Acyl carrier protein, here from Bacillota, poses an awkward chemical problem: it is small and strongly acidic, so a binder must cover apolar side chains on its helices without stranding nearby carboxylates away from water. The binder here is a nanobody, numbered sequentially along its chain. All structures and outcomes below are computed, and none has been checked by experiment.

Target sequence: MTTFERVKNIIVDSLSCDADQVTLEANLKEDLDADSLEAVELIMAIEDEFGIEIPDEVSTTISTVQQIVDYIDQNA

Starting nanobody: QVQLQESGGGLVQAGGSLRLSCAASGSRVEYATTTWYRQAPGKQREWVATMDIEGNTEYASSVEGRFTLSRDNAKNTVYLQMNSLKPEDTAVYYCNLKILFFDYWGQGTQVTVSS

Predicted starting complex, target first:
Amino acid sequence: MTTFERVKNIIVDSLSCDADQVTLEANLKEDLDADSLEAVELIMAIEDEFGIEIPDEVSTTISTVQQIVDYIDQNA
Amino acid sequence: QVQLQESGGGLVQAGGSLRLSCAASGSRVEYATTTWYRQAPGKQREWVATMDIEGNTEYASSVEGRFTLSRDNAKNTVYLQMNSLKPEDTAVYYCNLKILFFDYWGQGTQVTVSS
Repeated sequence: MTTFERVKNIIVDSLSCDADQVTLEANLKEDLDADSLEAVELIMAIEDEFGIEIPDEVSTTISTVQQIVDYIDQNA
Repeated sequence: QVQLQESGGGLVQAGGSLRLSCAASGSRVEYATTTWYRQAPGKQREWVATMDIEGNTEYASSVEGRFTLSRDNAKNTVYLQMNSLKPEDTAVYYCNLKILFFDYWGQGTQVTVSS
């Protein structure tokens, strides 16, 4: 599975959203209706899945699916 | 939906103390960088103090040594203890929570320090 496909599965599970809504361009808050608690839990689930740590200064700038995928591809 | 409720403001004589509370619902204070700002009539909003998610605190020079931030995760509340209050501390105090790219504000609580 691609990084995007793995991230998409986590997003669908965490946010209980429609898989068709999860595109690379999707904004977690604006398009997928994540609230702050869901977003924190999603970031933690991503870290666990990929065995990585996303620093606080990076996680505060992440708002789209593409940004999550890019960070993973650069650091995992 | 995240909501912030500030409380603990009021009228106090110079040299007195107040403790402001910022109670959160719909999210958690331990996930937030919490900042207090204040604004007196006719003045720009002024940064007062910040606590990061690890609990590290930083204070404006005008309040350092007199004000203390703390957090109670069980009550989901952040506190600003204000001691040795001065008339120039008179302002509306605002609680701000930043969680990832989310930014939340309370409506403010009035603090009035009389001489």

Each step makes one or more substitutions in the parent sequence, the best nanobody so far. The starting design has no reliably placed binding mode, so its contacts are unknown.

The first step is F101G, which strips an aromatic side chain from CDR3. The variant ranks lower. Its placement is also uncertain, so no contact explains the drop.

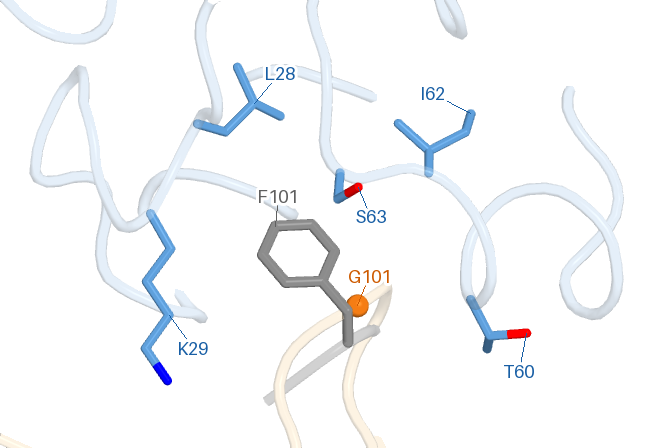
F101G near target Leu28, Lys29 and Ile62, with the old side chain gray, the new one orange and target residues blue. The close-ups each come from a single predicted structure, whose polar contacts are dashed; the text goes by what most predictions agree on, which may be fewer bonds.

Next door, L100Y exchanges a leucine for a larger, more polar ring. This is expected to hurt. The complex remains ill defined, leaving excess bulk as only a guess.

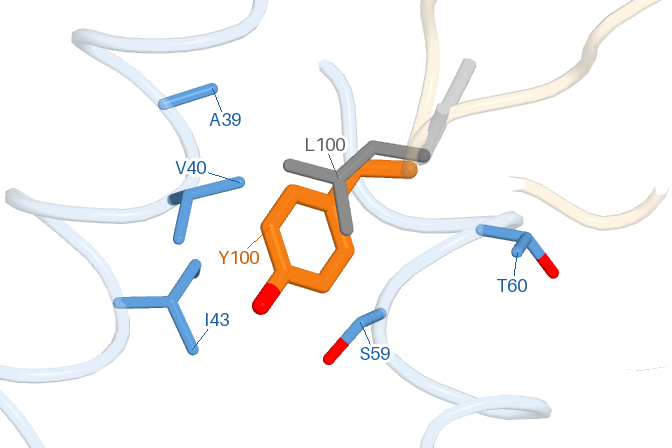
L100Y near target Ala39, Val40 and Ile43.

T33I in CDR1 and Y104F in CDR3 each remove a hydroxyl from a residue with no known partner. The modelled interaction gets stronger, and the pair enters the parent sequence. A defined complex emerges, with Ile33 brushing target Thr60 and Phe104 resting on target Ser36. More apolar surfaces may be easier to bury, though neither substitution can take the credit alone.

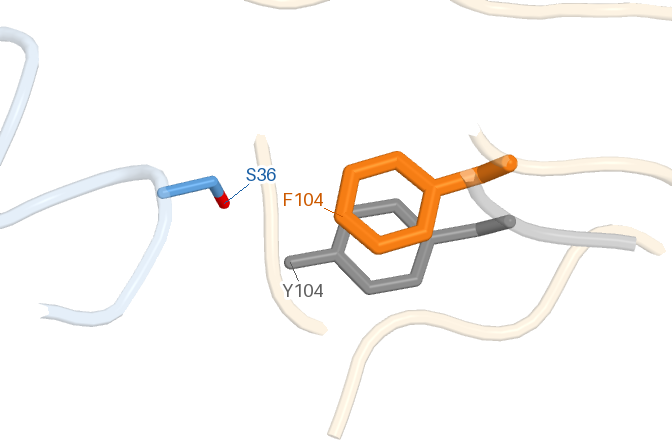
Y104F beside target Ser36.

I33L alters that light contact with Thr60, while F102I replaces a CDR3 ring lying against target Lys29, Asp35 and Ser36. Together they are predicted to weaken binding greatly. The defined placement disappears, perhaps because isoleucine cannot reproduce the ring's broad face.

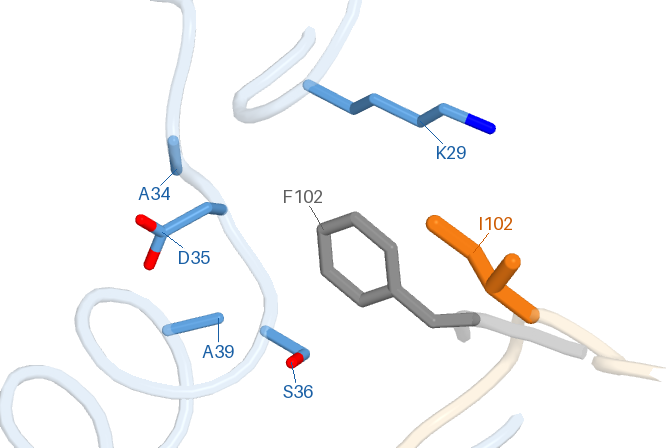
F102I, laid onto the earlier design's pose, near target Lys29, Asp35 and Ser36.

F102M replaces the same ring with a flexible chain, and R28D reverses a CDR1 charge at the edge of target Leu37. This variant ranks far lower and has no dependable binding mode. Losing the ring could be responsible, as could bringing a carboxylate toward an acidic protein.

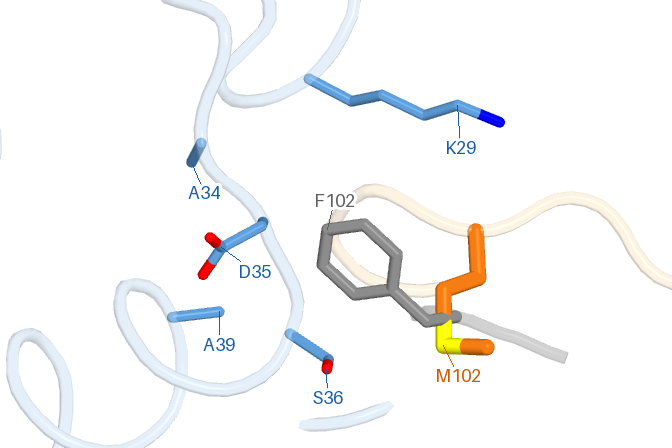
F102M near target Lys29, Asp35 and Ser36.

F102D puts an acid in the ring's place, alongside I99Y at a CDR3 residue that grazes target Ser36 and Val40. The modelled interaction gets much weaker, and the placement is again uncertain. Aspartate could be repelled by target Asp35. All three Phe102 replacements point to a need for the ring, but each has a companion substitution.

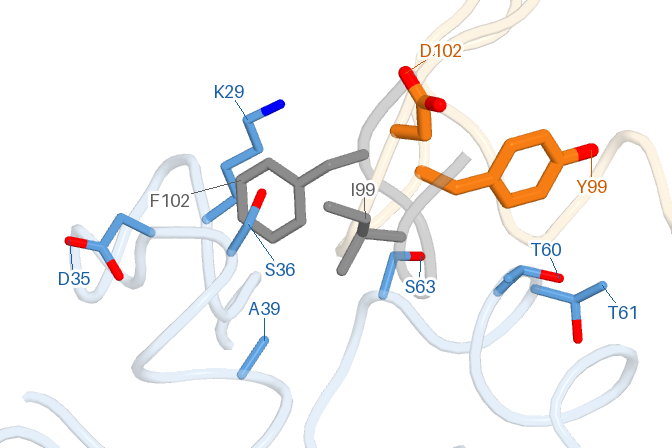
F102D and I99Y near target Lys29, Asp35, Ser36 and Thr60.

In CDR2, I53Y enlarges a side chain that leans on target Asp56. The substitution is predicted to destabilize the complex. No clear binding mode survives; a rigid ring may fit poorly beside that carboxylate.

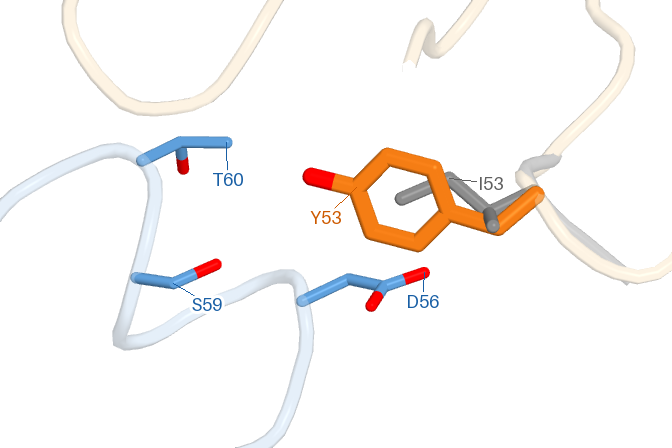
I53Y near target Asp56, Ser59 and Thr60.

I33Y and K98R change two residues at target Thr60, the first just brushing it and the second, in CDR3, lying against it. The pair ranks lower. Tyr33 now meets target Asp56 and Arg98 keeps Thr60, so the contacts offer no obvious explanation.

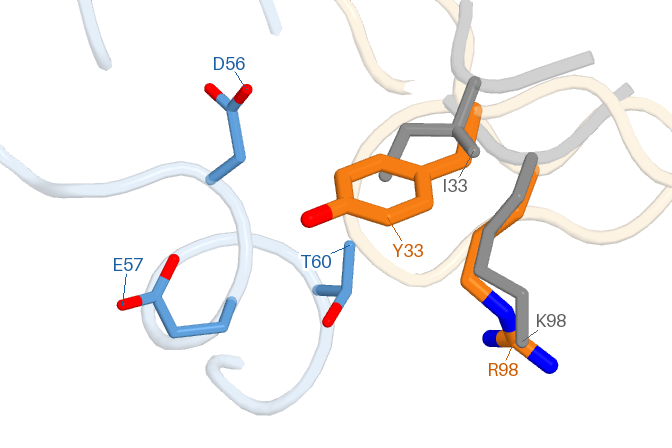
I33Y and K98R near target Asp56, Glu57 and Thr60.

S27K replaces a CDR1 serine hydrogen-bonded to target Ser36, and I53K replaces the isoleucine against target Asp56. The ranking is essentially unchanged, and the parent sequence stays. Lys53 forms a salt bridge with Asp56, while Lys27 only skims Ser36, so a gain and a loss may cancel.

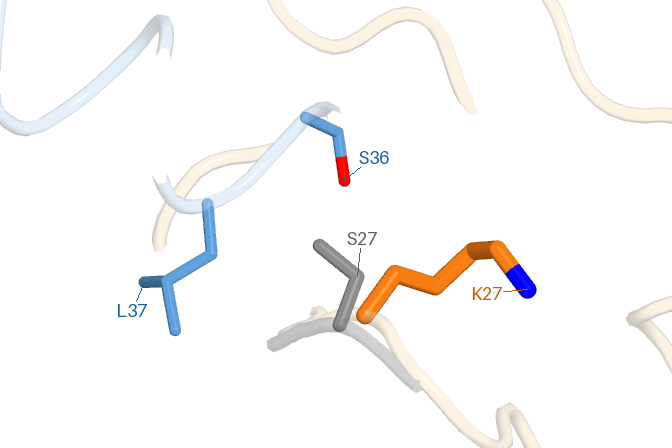
S27K near target Ser36 and Leu37.

F104L swaps the ring on target Ser36 for a branched aliphatic group. This is expected to hurt badly. The nanobody loses its defined position, suggesting that hydrophobicity is insufficient here without the ring's shape.

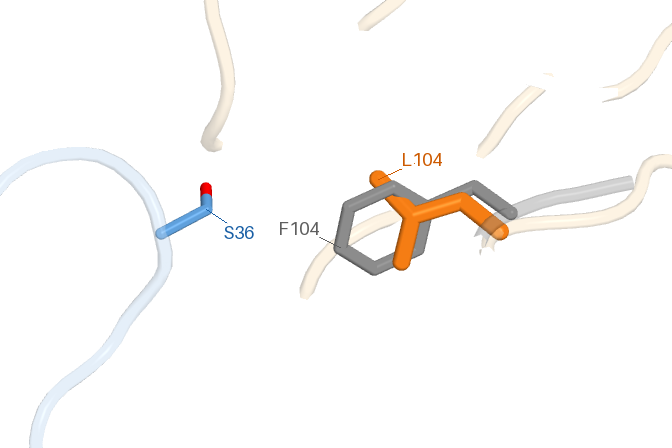
F104L beside target Ser36.

L100V shortens a side chain nestled among target Ala39, Val40, Ile43 and Ser59. The modelled interaction gets much stronger, and the substitution is kept. Valine retains all four partners. The nanobody's Phe101 and Phe102 now reach target Ala34, Phe101 leaves target Ser63, and Ile33 settles against target Asp56. The smaller residue probably lets CDR3 seat more snugly.

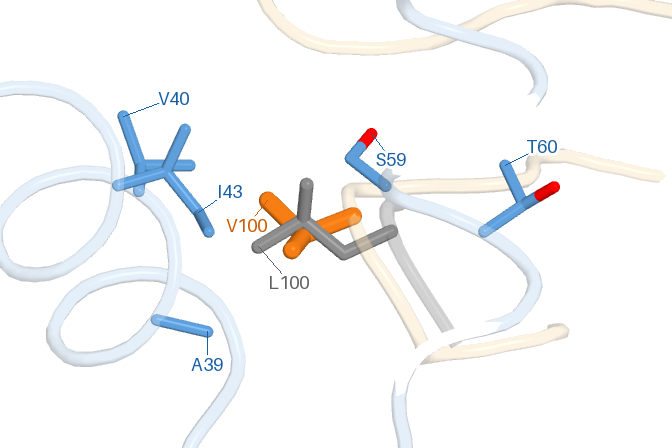
L100V among target Ala39, Val40, Ile43 and Ser59.

T34V replaces a hydroxyl with a methyl at a CDR1 position with no persistent target contact. The variant ranks about level and is not retained. Valine finds no partner either, which likely explains the indifference.

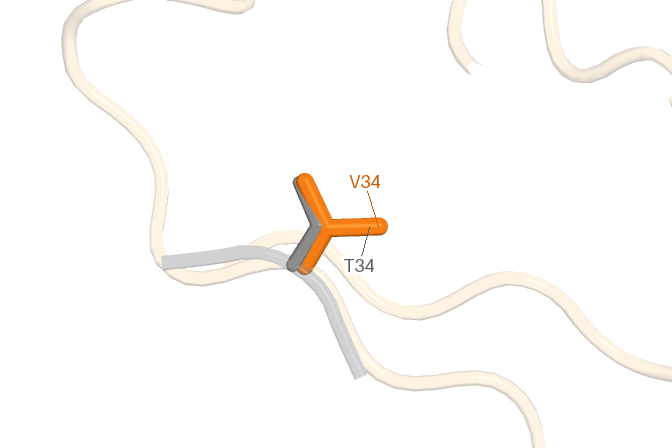
T34V, with no target residue close enough to draw.

I53S shrinks the residue against target Asp56, and V100A trims the one on target Ala39, Val40, Ile43 and Ser59. The combination is predicted to strengthen binding and becomes the parent sequence. Ser53 hydrogen-bonds to Asp56, with one bond involving backbone. Ala100 keeps only Ala39, but Phe101 now reaches target Ile43 and Arg28 settles on target Leu37. A polar partner for the carboxylate and more room for Phe101 are both plausible contributors.

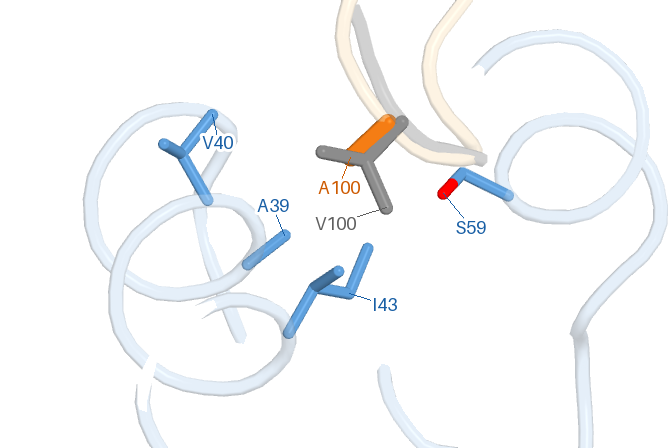
V100A near target Ala39, Val40, Ile43 and Ser59.

F104W enlarges the ring on target Ser36. The design ranks far lower. Tryptophan still touches Ser36, but the nanobody's Phe101 loses target Ile43, as though the extra bulk shifts the loop.

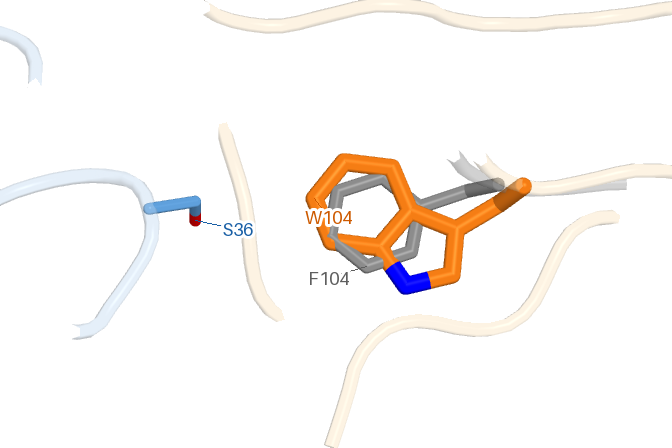
F104W beside target Ser36.

G26F adds a ring to a CDR1 glycine that skims target Ser36 and Leu37. With it comes F101Y, at a residue that touches target Leu28, Lys29, Ala34, Ala39, Ile43 and Ile62 and makes a backbone hydrogen bond with Lys29. The pair is predicted to destabilize the complex severely. The placement becomes unreliable; either a hydroxyl in a largely apolar pocket or crowding at position 26 could be the cause.

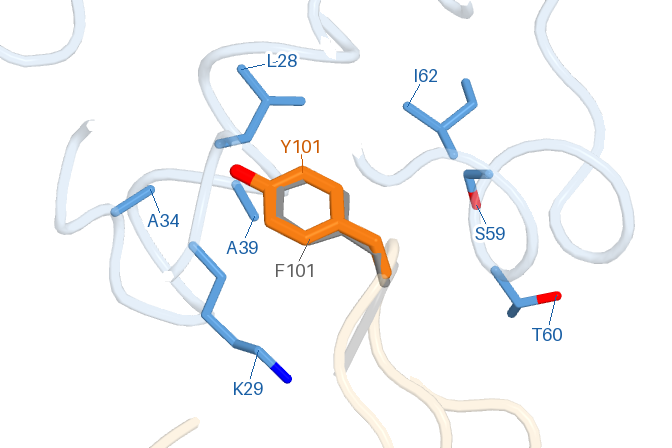
F101Y among target Leu28, Lys29, Ala34, Ala39 and Ile62.

Y31H changes a CDR1 ring covering target Leu37 and Val40, while S53N lengthens the hydrogen-bonding partner of target Asp56. The modelled interaction gets far weaker. Asn53 preserves the hydrogen bonds, but His31 keeps only Val40. Arg28 also loses Leu37, and Ile99 and Phe101 lose target Ser36 and Ile43, respectively. Poorer coverage of the apolar helix face seems the likelier cause, though the substitutions are not separated.

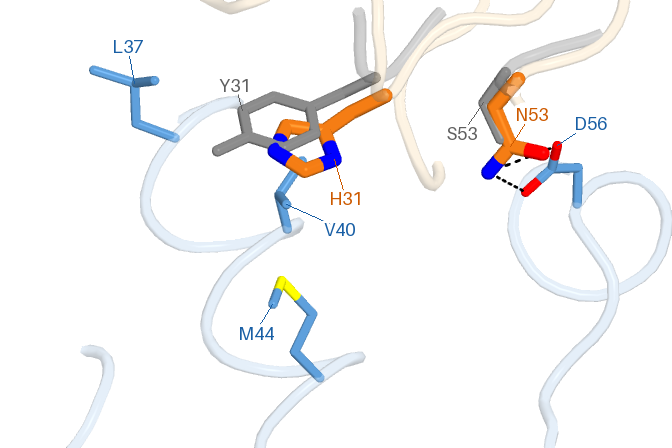
S53N and Y31H near target Leu37, Val40 and Asp56.

G26L builds out the glycine near target Ser36 and Leu37, and I33G deletes the side chain on target Asp56. This is expected to hurt considerably. Leu26 still only grazes its neighbors, and Gly33 has no lasting contact. Ala100 gains a backbone-to-backbone hydrogen bond with target Thr60, but Arg28 and Tyr31 leave Leu37 and Ile99 leaves Ser36. CDR1 appears to be unseated by one or both changes.

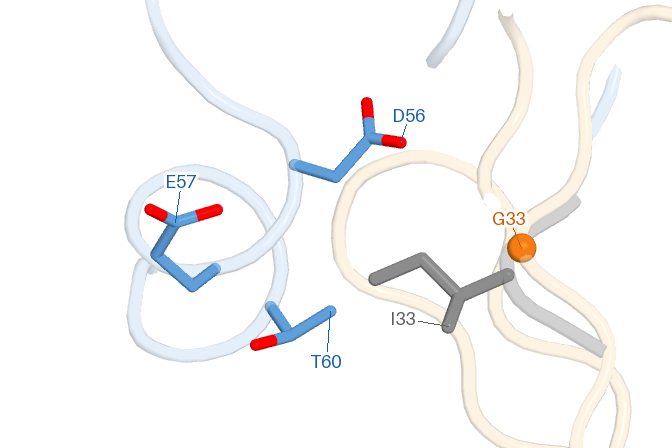
I33G near target Asp56, Glu57 and Thr60.

A100V restores bulk beside target Ala39, while F101V removes the ring from the pocket lined by target Leu28, Ile43 and Ile62. The variant ranks lower. Val100 regains target Val40 and Ile43, but Val101 touches only target Ile62 and Ser63, without the hydrogen bond to Lys29. Arg28 and Lys98 lose target Leu37 and Thr60, and the nanobody's Asp52 approaches the like charge of target Asp56. Valine at 100 probably cannot compensate for the vacated pocket.

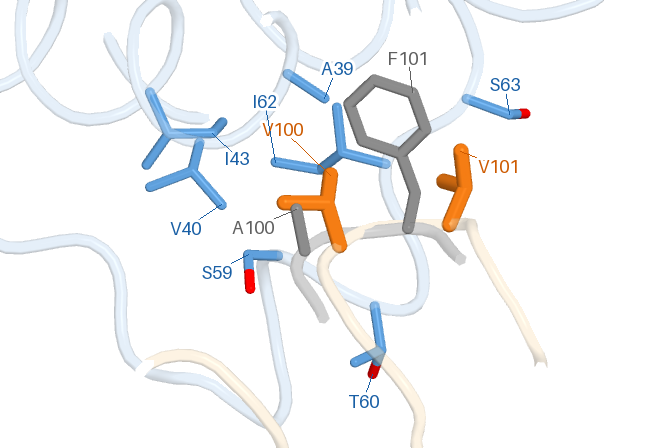
F101V and A100V near target Ala39, Val40, Ile43, Ile62 and Ser63.

The best design overall carries T33I, I53S, L100A and Y104F. It ranks far higher than the start, and its interface is confidently predicted.

Final nanobody: QVQLQESGGGLVQAGGSLRLSCAASGSRVEYAITTWYRQAPGKQREWVATMDSEGNTEYASSVEGRFTLSRDNAKNTVYLQMNSLKPEDTAVYYCNLKIAFFDFWGQGTQVTVSS

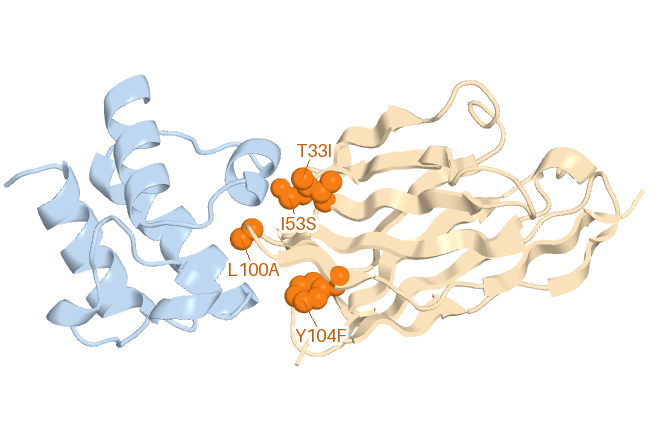
The final complex, with the target pale blue, the nanobody pale orange and side chains that differ from the start as orange spheres.

For this target, the predictions favor an interface built around CDR3 phenylalanines: Phe101 in the pocket of target Leu28, Ala34, Ala39, Ile43 and Ile62, Phe102 across target Lys29, Asp35 and Ser36, and Phe104 on Ser36. Position 100 does best small and apolar, as alanine or valine, with Ile99 and Lys98 beside it touching target Ser36 and Thr60. In CDR1, the favored arrangement has Tyr31 and Arg28 covering target Leu37, and Ser27 hydrogen-bonding to Ser36. Target Asp56 is well served by Ile33 and a small hydrogen-bond donor, serine, at 53.

The predictions argue against leucine or tryptophan at 104, glycine at 101, and tyrosine at 53 or 100. Less firmly, since the evidence comes from paired substitutions, they discourage replacing Phe102, Tyr31 or Ile33, adding bulk at 26, and placing new acids near this already acidic surface.